# A nanobody against the DUF1905 domain-containing protein of Archaeoglobus fulgidus

Target, the DUF1905 domain-containing protein from Archaeoglobus fulgidus: MKIVKPGRIWYKRTKKGELIPEKLLVDLPRTLSGKYSSVHAEIVYHGGSLLREGTVWNEKTAEVYIPVSIAKEMPGDEVEAEIQANGGELKVRFVVR

Starting nanobody, numbered sequentially along the chain: QVQLQESGGGLVQAGGSLRLSCTVSGRTLSTDYTGWFRQAAGKGREFVAAMSRNGKETYHTDSVKGRFTISKDSAKNTMYLQMNSLKPEDTAVYYCAHEYNLIYDGIEYFEVNWGQGTQVTVSS

In silico complex, binder last:
Amino acid sequence: MKIVKPGRIWYKRTKKGELIPEKLLVDLPRTLSGKYSSVHAEIVYHGGSLLREGTVWNEKTAEVYIPVSIAKEMPGDEVEAEIQANGGELKVRFVVR
Amino acid sequence: QVQLQESGGGLVQAGGSLRLSCTVSGRTLSTDYTGWFRQAAGKGREFVAAMSRNGKETYHTDSVKGRFTISKDSAKNTMYLQMNSLKPEDTAVYYCAHEYNLIYDGIEYFEVNWGQGTQVTVSS
Repeated sequence: MKIVKPGRIWYKRTKKGELIPEKLLVDLPRTLSGKYSSVHAEIVYHGGSLLREGTVWNEKTAEVYIPVSIAKEMPGDEVEAEIQANGGELKVRFVVR
Repeated sequence: QVQLQESGGGLVQAGGSLRLSCTVSGRTLSTDYTGWFRQAAGKGREFVAAMSRNGKETYHTDSVKGRFTISKDSAKNTMYLQMNSLKPEDTAVYYCAHEYNLIYDGIEYFEVNWGQGTQVTVSS
């Protein structure tokens, strides 16, 4: 089953005052809430894509940290999250536009 | 809802100056900072400058320090970015940003609302 929902970008401010994208998040549908502690994430952006392990916190939110090497290359503020559960695995493909 | 509208972009020769404006309208939900980002063709959107809510603290990315100045006029509900000594590397779409702070697990994070963008092109 594949579910598509809007995702979010959370930023952090550096000690020098810069605002840098730090992580991508999506709230899981109720049917998947509480069933997973980790997520296999794919981050898709203008510069390409990469796979990264993320976590599920508060029993309902899947998140993945954005590698510092690509953080300043993230294209914009639109995030689409494609959520798939397959047996014991939770996968989320974050498309950042 | 908060709406942001940029203006003041255009074509300018290297060494020149431009002043960008961002007019804010609608209800403000919650803000920590106002700021500017930019996005060059084929690149990600990068932070340029920010100003604290009370206007007393400003931040600028290293590549624009001493050249760009962020300011605001609360009576006109308008933010500004004064850009001096422009370089071809400053060519980008510039977006004004309305930042919302969030505290999670003792850590401060932010979400951002964006304007539509205004193109700045600096020719050599």

The structures are computed, and so is every verdict on whether a replacement strengthens, weakens or preserves binding; none of it is measured.

## CDR3 against Arg8, Trp10 and Tyr11

Problem (trial 1): What does E111Q do? Glu111, in the binder's CDR3, forms a salt bridge with the target's Arg8 and both hydrogen-bonds to and packs against its Trp10.

Solution: The variant is far inferior by the score, so the starting design remains the running best. The model no longer settles on a trustworthy pose. Glutamine is about the size of glutamate but carries no charge, so losing the attraction to Arg8 is a likely cause.

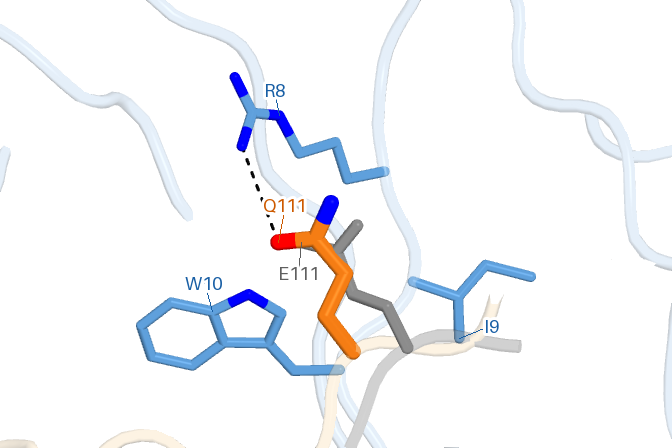
E111Q in close-up, with the old side chain gray, the new one orange and the target's Arg8, Ile9 and Trp10 blue. Dashes in these pictures mark polar contacts in a single prediction; a bond that most other predictions lack is treated as absent in the text.

Problem (trial 2): What follows from Y33W + Y104F + Y109V + F110G? In the binder, Tyr33 (CDR1) packs on the target's Arg13. The other three are in CDR3: Tyr104 lies on Trp10 and Trp57, Tyr109 on Trp10, Lys12 and Lys23, and Phe110 on Tyr11 and Leu19, with a backbone-to-backbone hydrogen bond to Tyr11.

Solution: This group is predicted to impair binding severely, and the start stays in place. No reliable pose emerges. The loss of bulk at 109 and 110 may be to blame, though four replacements made together cannot be separated.

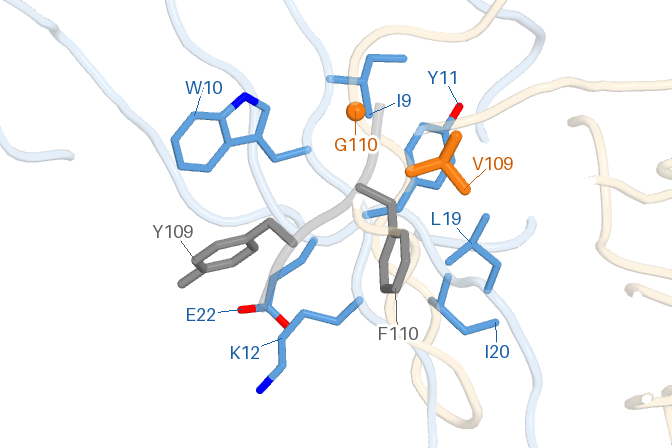
Y109V and F110G, the variant laid onto the earlier design's pose, with target residues Ile9, Trp10, Tyr11, Lys12, Leu19, Ile20 and Glu22.

Problem (trial 3): What if Glu111 is cut back by E111A? The residue at stake is again the binder's partner for Arg8 and Trp10.

Solution: By the score, the result is far inferior, and the running best is unchanged. The predicted pose is again unreliable. Alanine has neither the charge to pair with Arg8 nor the length to cover Trp10, which probably explains the loss.

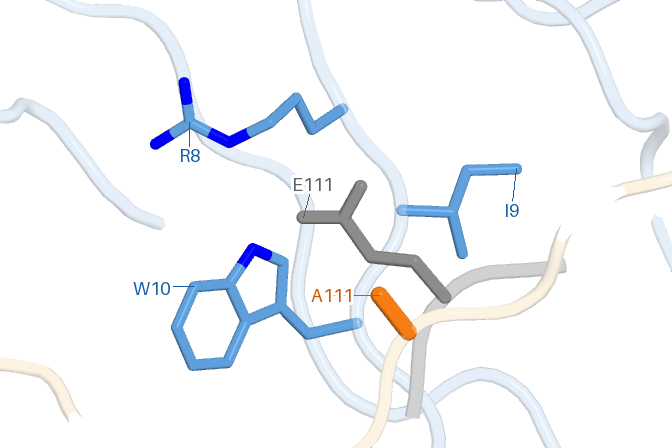
E111A in close-up, with the target's Arg8, Ile9 and Trp10.

Problem (trial 4): How does the binder respond to E108Q + Y109I? Glu108 only brushes Tyr11 and Lys12, while its CDR3 neighbor Tyr109 packs on Trp10, Lys12 and Lys23.

Solution: The pair is inferior by the score, plainly though not drastically, and is not kept. The binder shifts to a different pose, in which Ile109 rests on the target's Val68 and Gln108 merely grazes Lys12. Isoleucine lacks the aromatic ring that tyrosine lays on Trp10, a possible reason for the shift, but the trial does not isolate it.

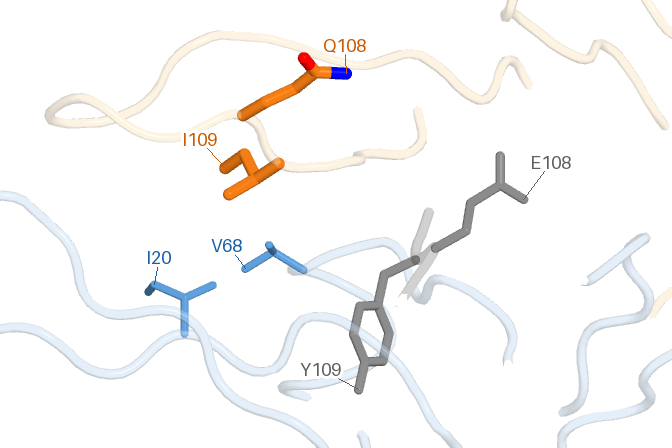
Y109I and E108Q, the old binder laid onto the new pose, with the target's Ile20 and Val68.

Problem (trial 5): What do Y33F + L102R + E108G + F110R do together? Tyr33 sits on Arg13, Leu102 (CDR3) on Trp10, and Glu108 lightly on Tyr11 and Lys12. Phe110 covers Tyr11 and Leu19 and keeps its backbone bond to Tyr11.

Solution: Binding is predicted to be greatly impaired, and the starting design still leads. The model gives no dependable pose. Two new arginines facing a surface that already holds Arg8, Lys12 and Arg13 probably meet repulsion, although the trial does not separate the four changes.

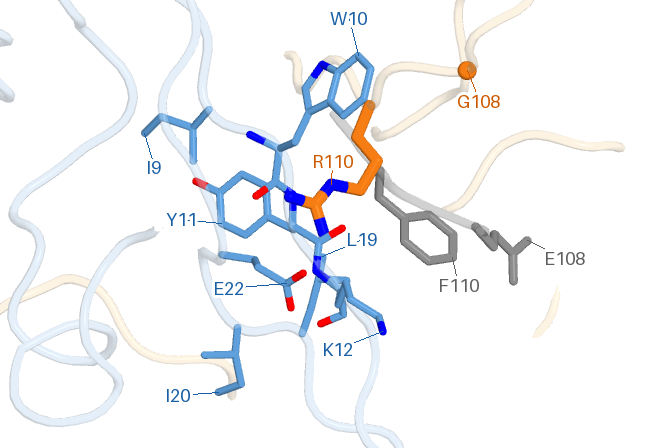
F110R and E108G, the variant laid onto the earlier design's pose, with target residues Ile9, Trp10, Tyr11, Lys12, Leu19, Ile20 and Glu22.

Problem (trial 6): What does F110Y change, made alone? Phe110 packs on Tyr11 and Leu19 and shares a backbone hydrogen bond with Tyr11.

Solution: This replacement is far superior by the score, and Tyr110 is carried forward in the new running best. The backbone bond and the packing on Leu19 persist, the packing on Tyr11 is no longer seen, and the binder's Tyr59 now also packs on Arg13. The added hydroxyl may suit a partly polar setting, but these contacts do not fully explain so large a gain.

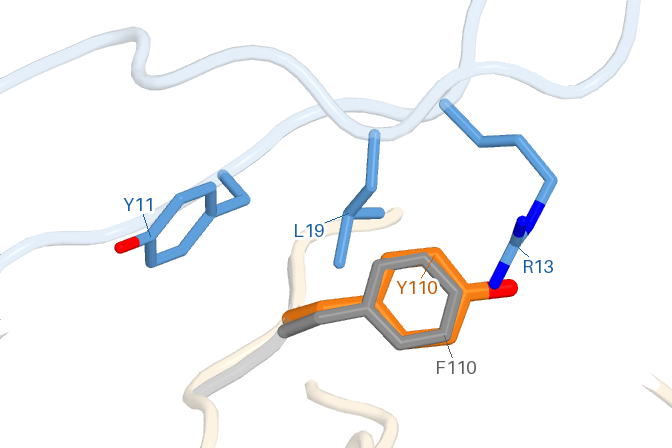
F110Y in close-up, with the target's Tyr11, Arg13 and Leu19.

## CDR2 and CDR3 around Arg13 and Trp10

Problem (trial 7): What happens with A50W + Y59T + E99Y + Y109F? In CDR2, Ala50 only grazes Arg13, and Tyr59 packs on Arg13 and Gly17. In CDR3, Glu99 forms a salt bridge with Arg13 and rests on Leu19, while Tyr109 packs on Trp10, Lys12 and Lys23.

Solution: The group is far inferior by the score, so the design with Tyr110 stays. Some contacts grow: Trp50 packs on Arg13 and Gly17, Phe109 adds Glu22, and Tyr110 hydrogen-bonds to Arg13. Others go: Thr59 only skims Lys16, Tyr99 keeps Leu19 but not the salt bridge, and Asp62 loses its own salt bridge with Lys16. Those lost charge pairs may outweigh the added packing.

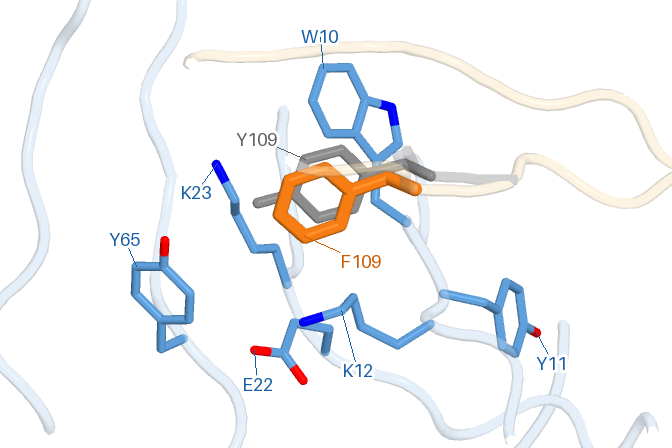
Y109F in close-up, with the target's Trp10, Tyr11, Lys12, Glu22, Lys23 and Tyr65.

Problem (trial 8): How does the running best take Y59Q + E108V + Y110F + E111D? Tyr59 covers Arg13 and Gly17, Glu108 brushes Lys12, Tyr110 packs on Leu19 and bonds through its backbone to Tyr11, and Glu111 holds Arg8 and Trp10.

Solution: It is predicted to bind much less well, and none of the four is kept. No credible pose is found. Y110F restores the side chain that lost to tyrosine in trial 6, which may contribute, but the other three changes could matter as much.

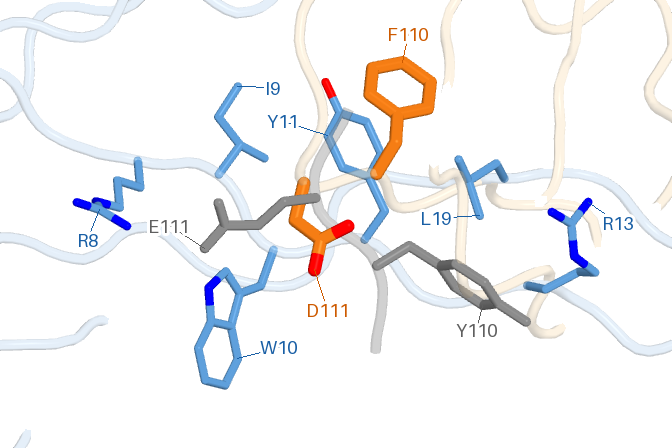
Y110F and E111D, the variant laid onto the earlier design's pose, with the target's Arg8, Ile9, Trp10, Tyr11, Arg13 and Leu19.

Problem (trial 9): What does L102I + E111M bring? Leu102 packs on Trp10; Glu111 has its salt bridge with Arg8 and its hydrogen bond and packing on Trp10.

Solution: The pair is superior by the score, and both replacements join Tyr110 in the new running best. Ile102 still packs on Trp10. Met111 gives up the salt bridge and hydrogen bond but lies on both Arg8 and Trp10, while Tyr109 no longer packs on Lys12. Methionine's long, nonpolar chain may make up for the missing charge; the trial cannot say which change helps.

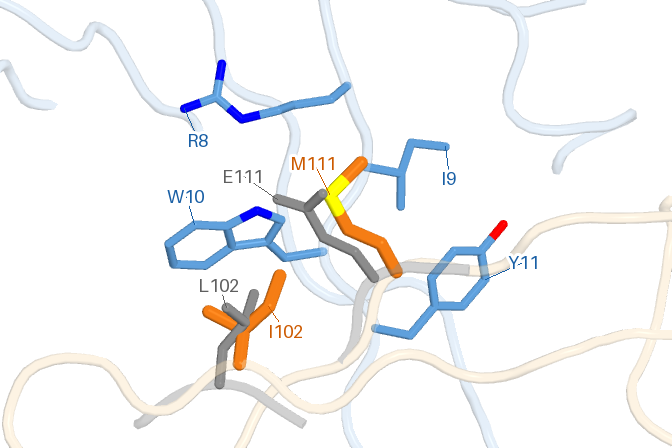
E111M and L102I in close-up, with the target's Arg8, Ile9, Trp10 and Tyr11.

Problem (trial 10): What if the same two positions become I102Y + M111A? Ile102 packs on Trp10, and Met111 on Arg8 and Trp10.

Solution: By the score this is far inferior, and Ile102 and Met111 remain. Tyr102 still covers Trp10, but Ala111 just grazes Ile9. Elsewhere the binder's Arg45 gains a salt bridge with the target's Asp77 while losing its backbone bond to Met74. Alanine is probably too short to replace methionine's packing, though I102Y may also cost something.

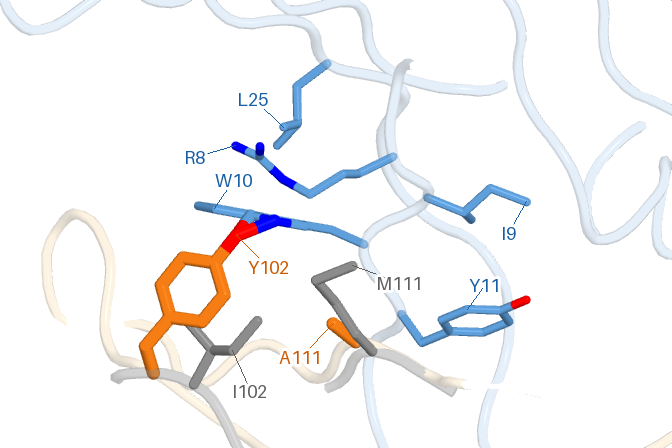
M111A and I102Y in close-up, with the target's Arg8, Ile9, Trp10, Tyr11 and Leu25.

Problem (trial 11): What is the effect of Y59W + I102E + Y109W + Y110V? Tyr59 packs on Arg13 and Gly17, Ile102 on Trp10, Tyr109 on Trp10, Glu22 and Lys23, and Tyr110 on Leu19, with its backbone bond to Tyr11.

Solution: Predicted binding is impaired by a wide margin, and the running best stands. The pose cannot be trusted. I102E puts a charge where a nonpolar chain covers Trp10, one plausible fault among four changes.

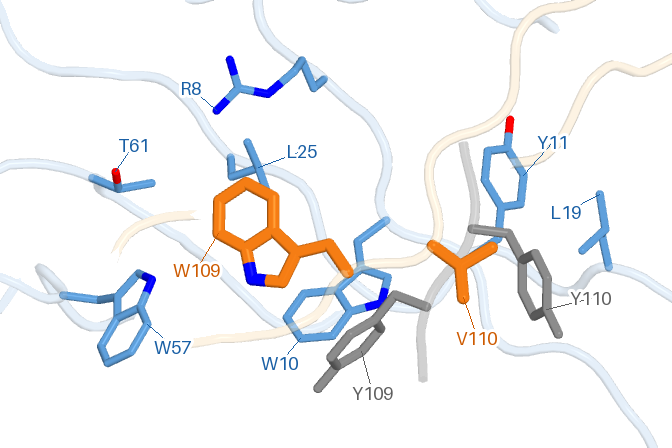
Y109W and Y110V in close-up, with the target's Arg8, Trp10, Tyr11, Leu19, Leu25, Trp57 and Thr61.

## CDR1 and its aromatic neighbors

Problem (trial 12): Does T34I matter? Thr34, in CDR1, has no steady contact with the target.

Solution: The variant is level with the running best by the score, so Thr34 stays. Ile34 does not touch the target either. Small shifts appear elsewhere: Trp114 trades packing on Asp77 for a side-chain hydrogen bond to the backbone of Gly76, and Gln39 loses its bond to the backbone of Pro75. A position without contacts would be expected to have little effect.

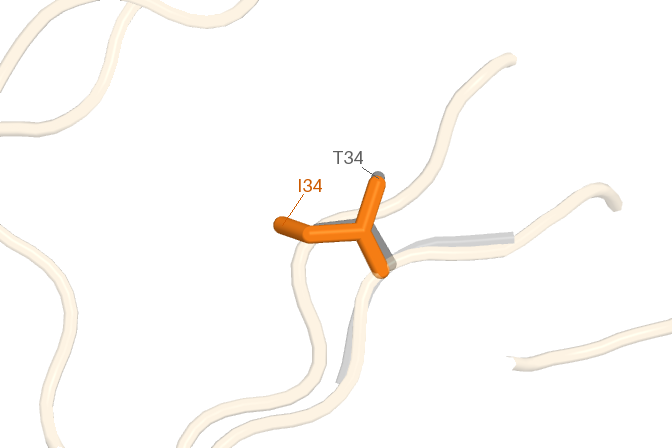
T34I in close-up, with no target residue close enough to be drawn.

Problem (trial 13): How do Y59Q + Y109R fare? Both tyrosines lie flush with the target, Tyr59 on Arg13 and Gly17, Tyr109 on Trp10, Glu22 and Lys23.

Solution: They are far inferior by the score, and both tyrosines are retained. No firm pose results. Two aromatic rings are lost at once, and Arg109 could also be repelled by Lys23; the trial does not tell these effects apart.

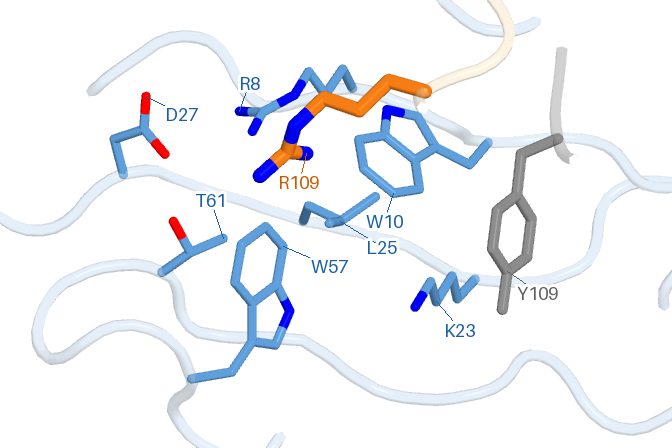
Y109R, the variant laid onto the earlier design's pose, with the target's Arg8, Trp10, Lys23, Leu25, Asp27, Trp57 and Thr61.

Problem (trial 14): What about Y33F + I102H? Tyr33 packs on Arg13 and Ile102 on Trp10.

Solution: The pair is predicted to impair binding greatly, leaving the running best as it is. Again the pose is unreliable. Histidine is more polar than isoleucine and may suit the spot over Trp10 less well, but Y33F, which removes only a hydroxyl, is not ruled out.

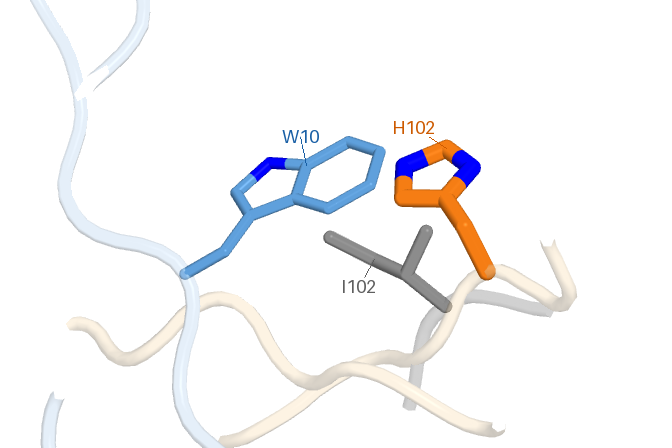
I102H in close-up, with the target's Trp10.

## CDR3 from residue 102 to residue 112

Problem (trial 15): Can I102L + M111Q stand in for the current pair? Ile102 packs on Trp10, Met111 on Arg8 and Trp10.

Solution: The result is far inferior by the score, and Ile102 and Met111 stay. Yet Leu102 still packs on Trp10, and Gln111 both packs on it and hydrogen-bonds to it. Ile107 and Tyr109 even gain packing on Lys12, while Thr61 loses its packing on Glu18. The contacts do not explain so large a drop.

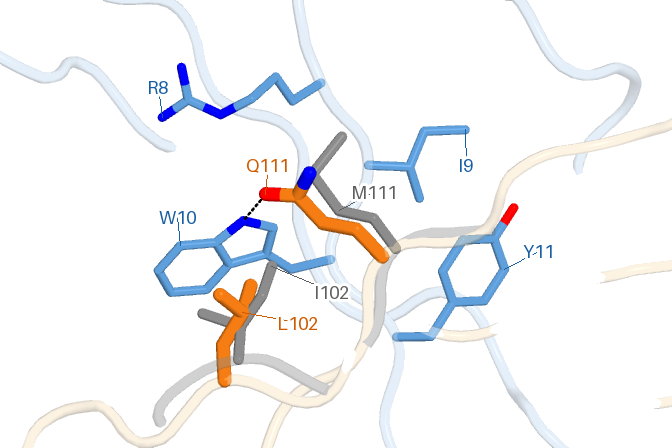
M111Q and I102L in close-up, with the target's Arg8, Ile9, Trp10 and Tyr11.

Problem (trial 16): What do L29S + Y104R + M111Q + V112I do? Leu29, in CDR1, has no steady target contact. In CDR3, Tyr104 packs on Trp10 and Trp57, Met111 on Arg8 and Trp10, and Val112 on Tyr11.

Solution: This set is superior by the score, and all four replacements are carried forward with Ile102 and Tyr110. Arg104 still packs on both tryptophans and forms a salt bridge with Glu63, though it sits near the like-charged Lys23. Gln111 packs on and hydrogen-bonds to Trp10, Ile112 adds Leu19, and Ser29 touches nothing steadily. The new salt bridge is a plausible source of the gain, but no trial isolates it.

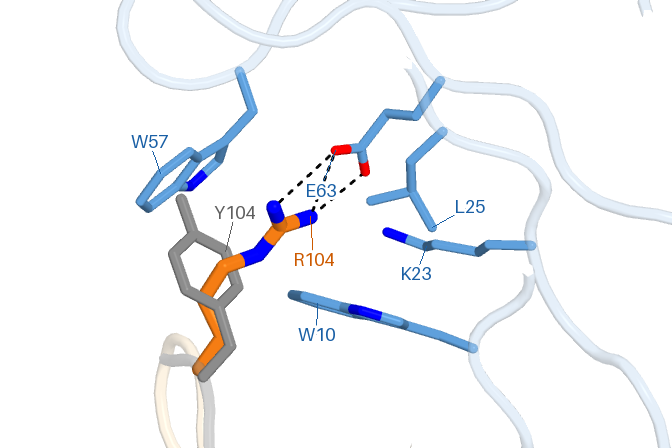
Y104R in close-up, with the target's Trp10, Lys23, Leu25, Trp57 and Glu63.

The overall best is this design from trial 16, far superior to the start by the score. It carries L29S + L102I + Y104R + F110Y + E111Q + V112I: QVQLQESGGGLVQAGGSLRLSCTVSGRTSSTDYTGWFRQAAGKGREFVAAMSRNGKETYHTDSVKGRFTISKDSAKNTMYLQMNSLKPEDTAVYYCAHEYNIIRDGIEYYQINWGQGTQVTVSS

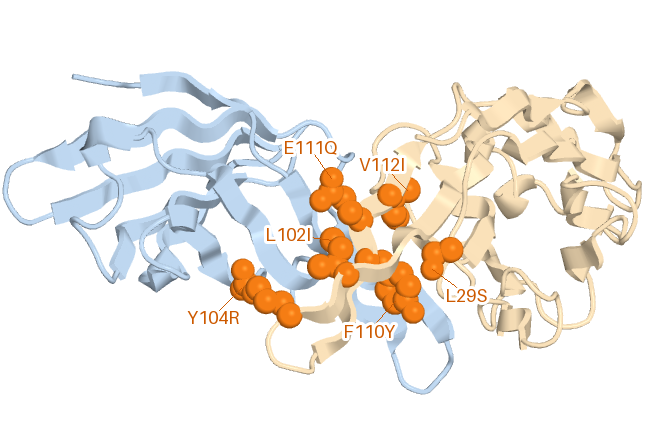
The whole final complex, target pale blue and binder pale orange, with the side chains that differ from the start as orange spheres.

## What this target wants from a binder

The predictions favor a CDR3 that covers Trp10, with support around Arg13. Position 110 gives the clearest lesson: tyrosine beats phenylalanine when changed alone, and glycine, arginine and valine appear only in losing groups. Tyrosines at 33, 59 and 109 are also worth keeping, since every group that replaces one loses, though none is tested alone.

At 102, a nonpolar, branched side chain suits Trp10. Isoleucine is in the best design, while arginine, glutamate, histidine and tyrosine all occur in losing groups. Position 111 needs enough length to reach Trp10, and alanine fails there even alone. Glutamine depends on its surroundings: it loses alone in the start and again beside Leu102, yet belongs to the best design.

Charge should be matched. Glu99 with Arg13, Asp62 with Lys16 and Arg104 with Glu63 are the modelled pairs to preserve, although Arg104's own share of the gain is unproven. Extra positive charge at 102, 109 or 110 is best avoided, as is a small residue at 110 or 111. Position 34, away from the target, tolerates isoleucine but gains nothing from it.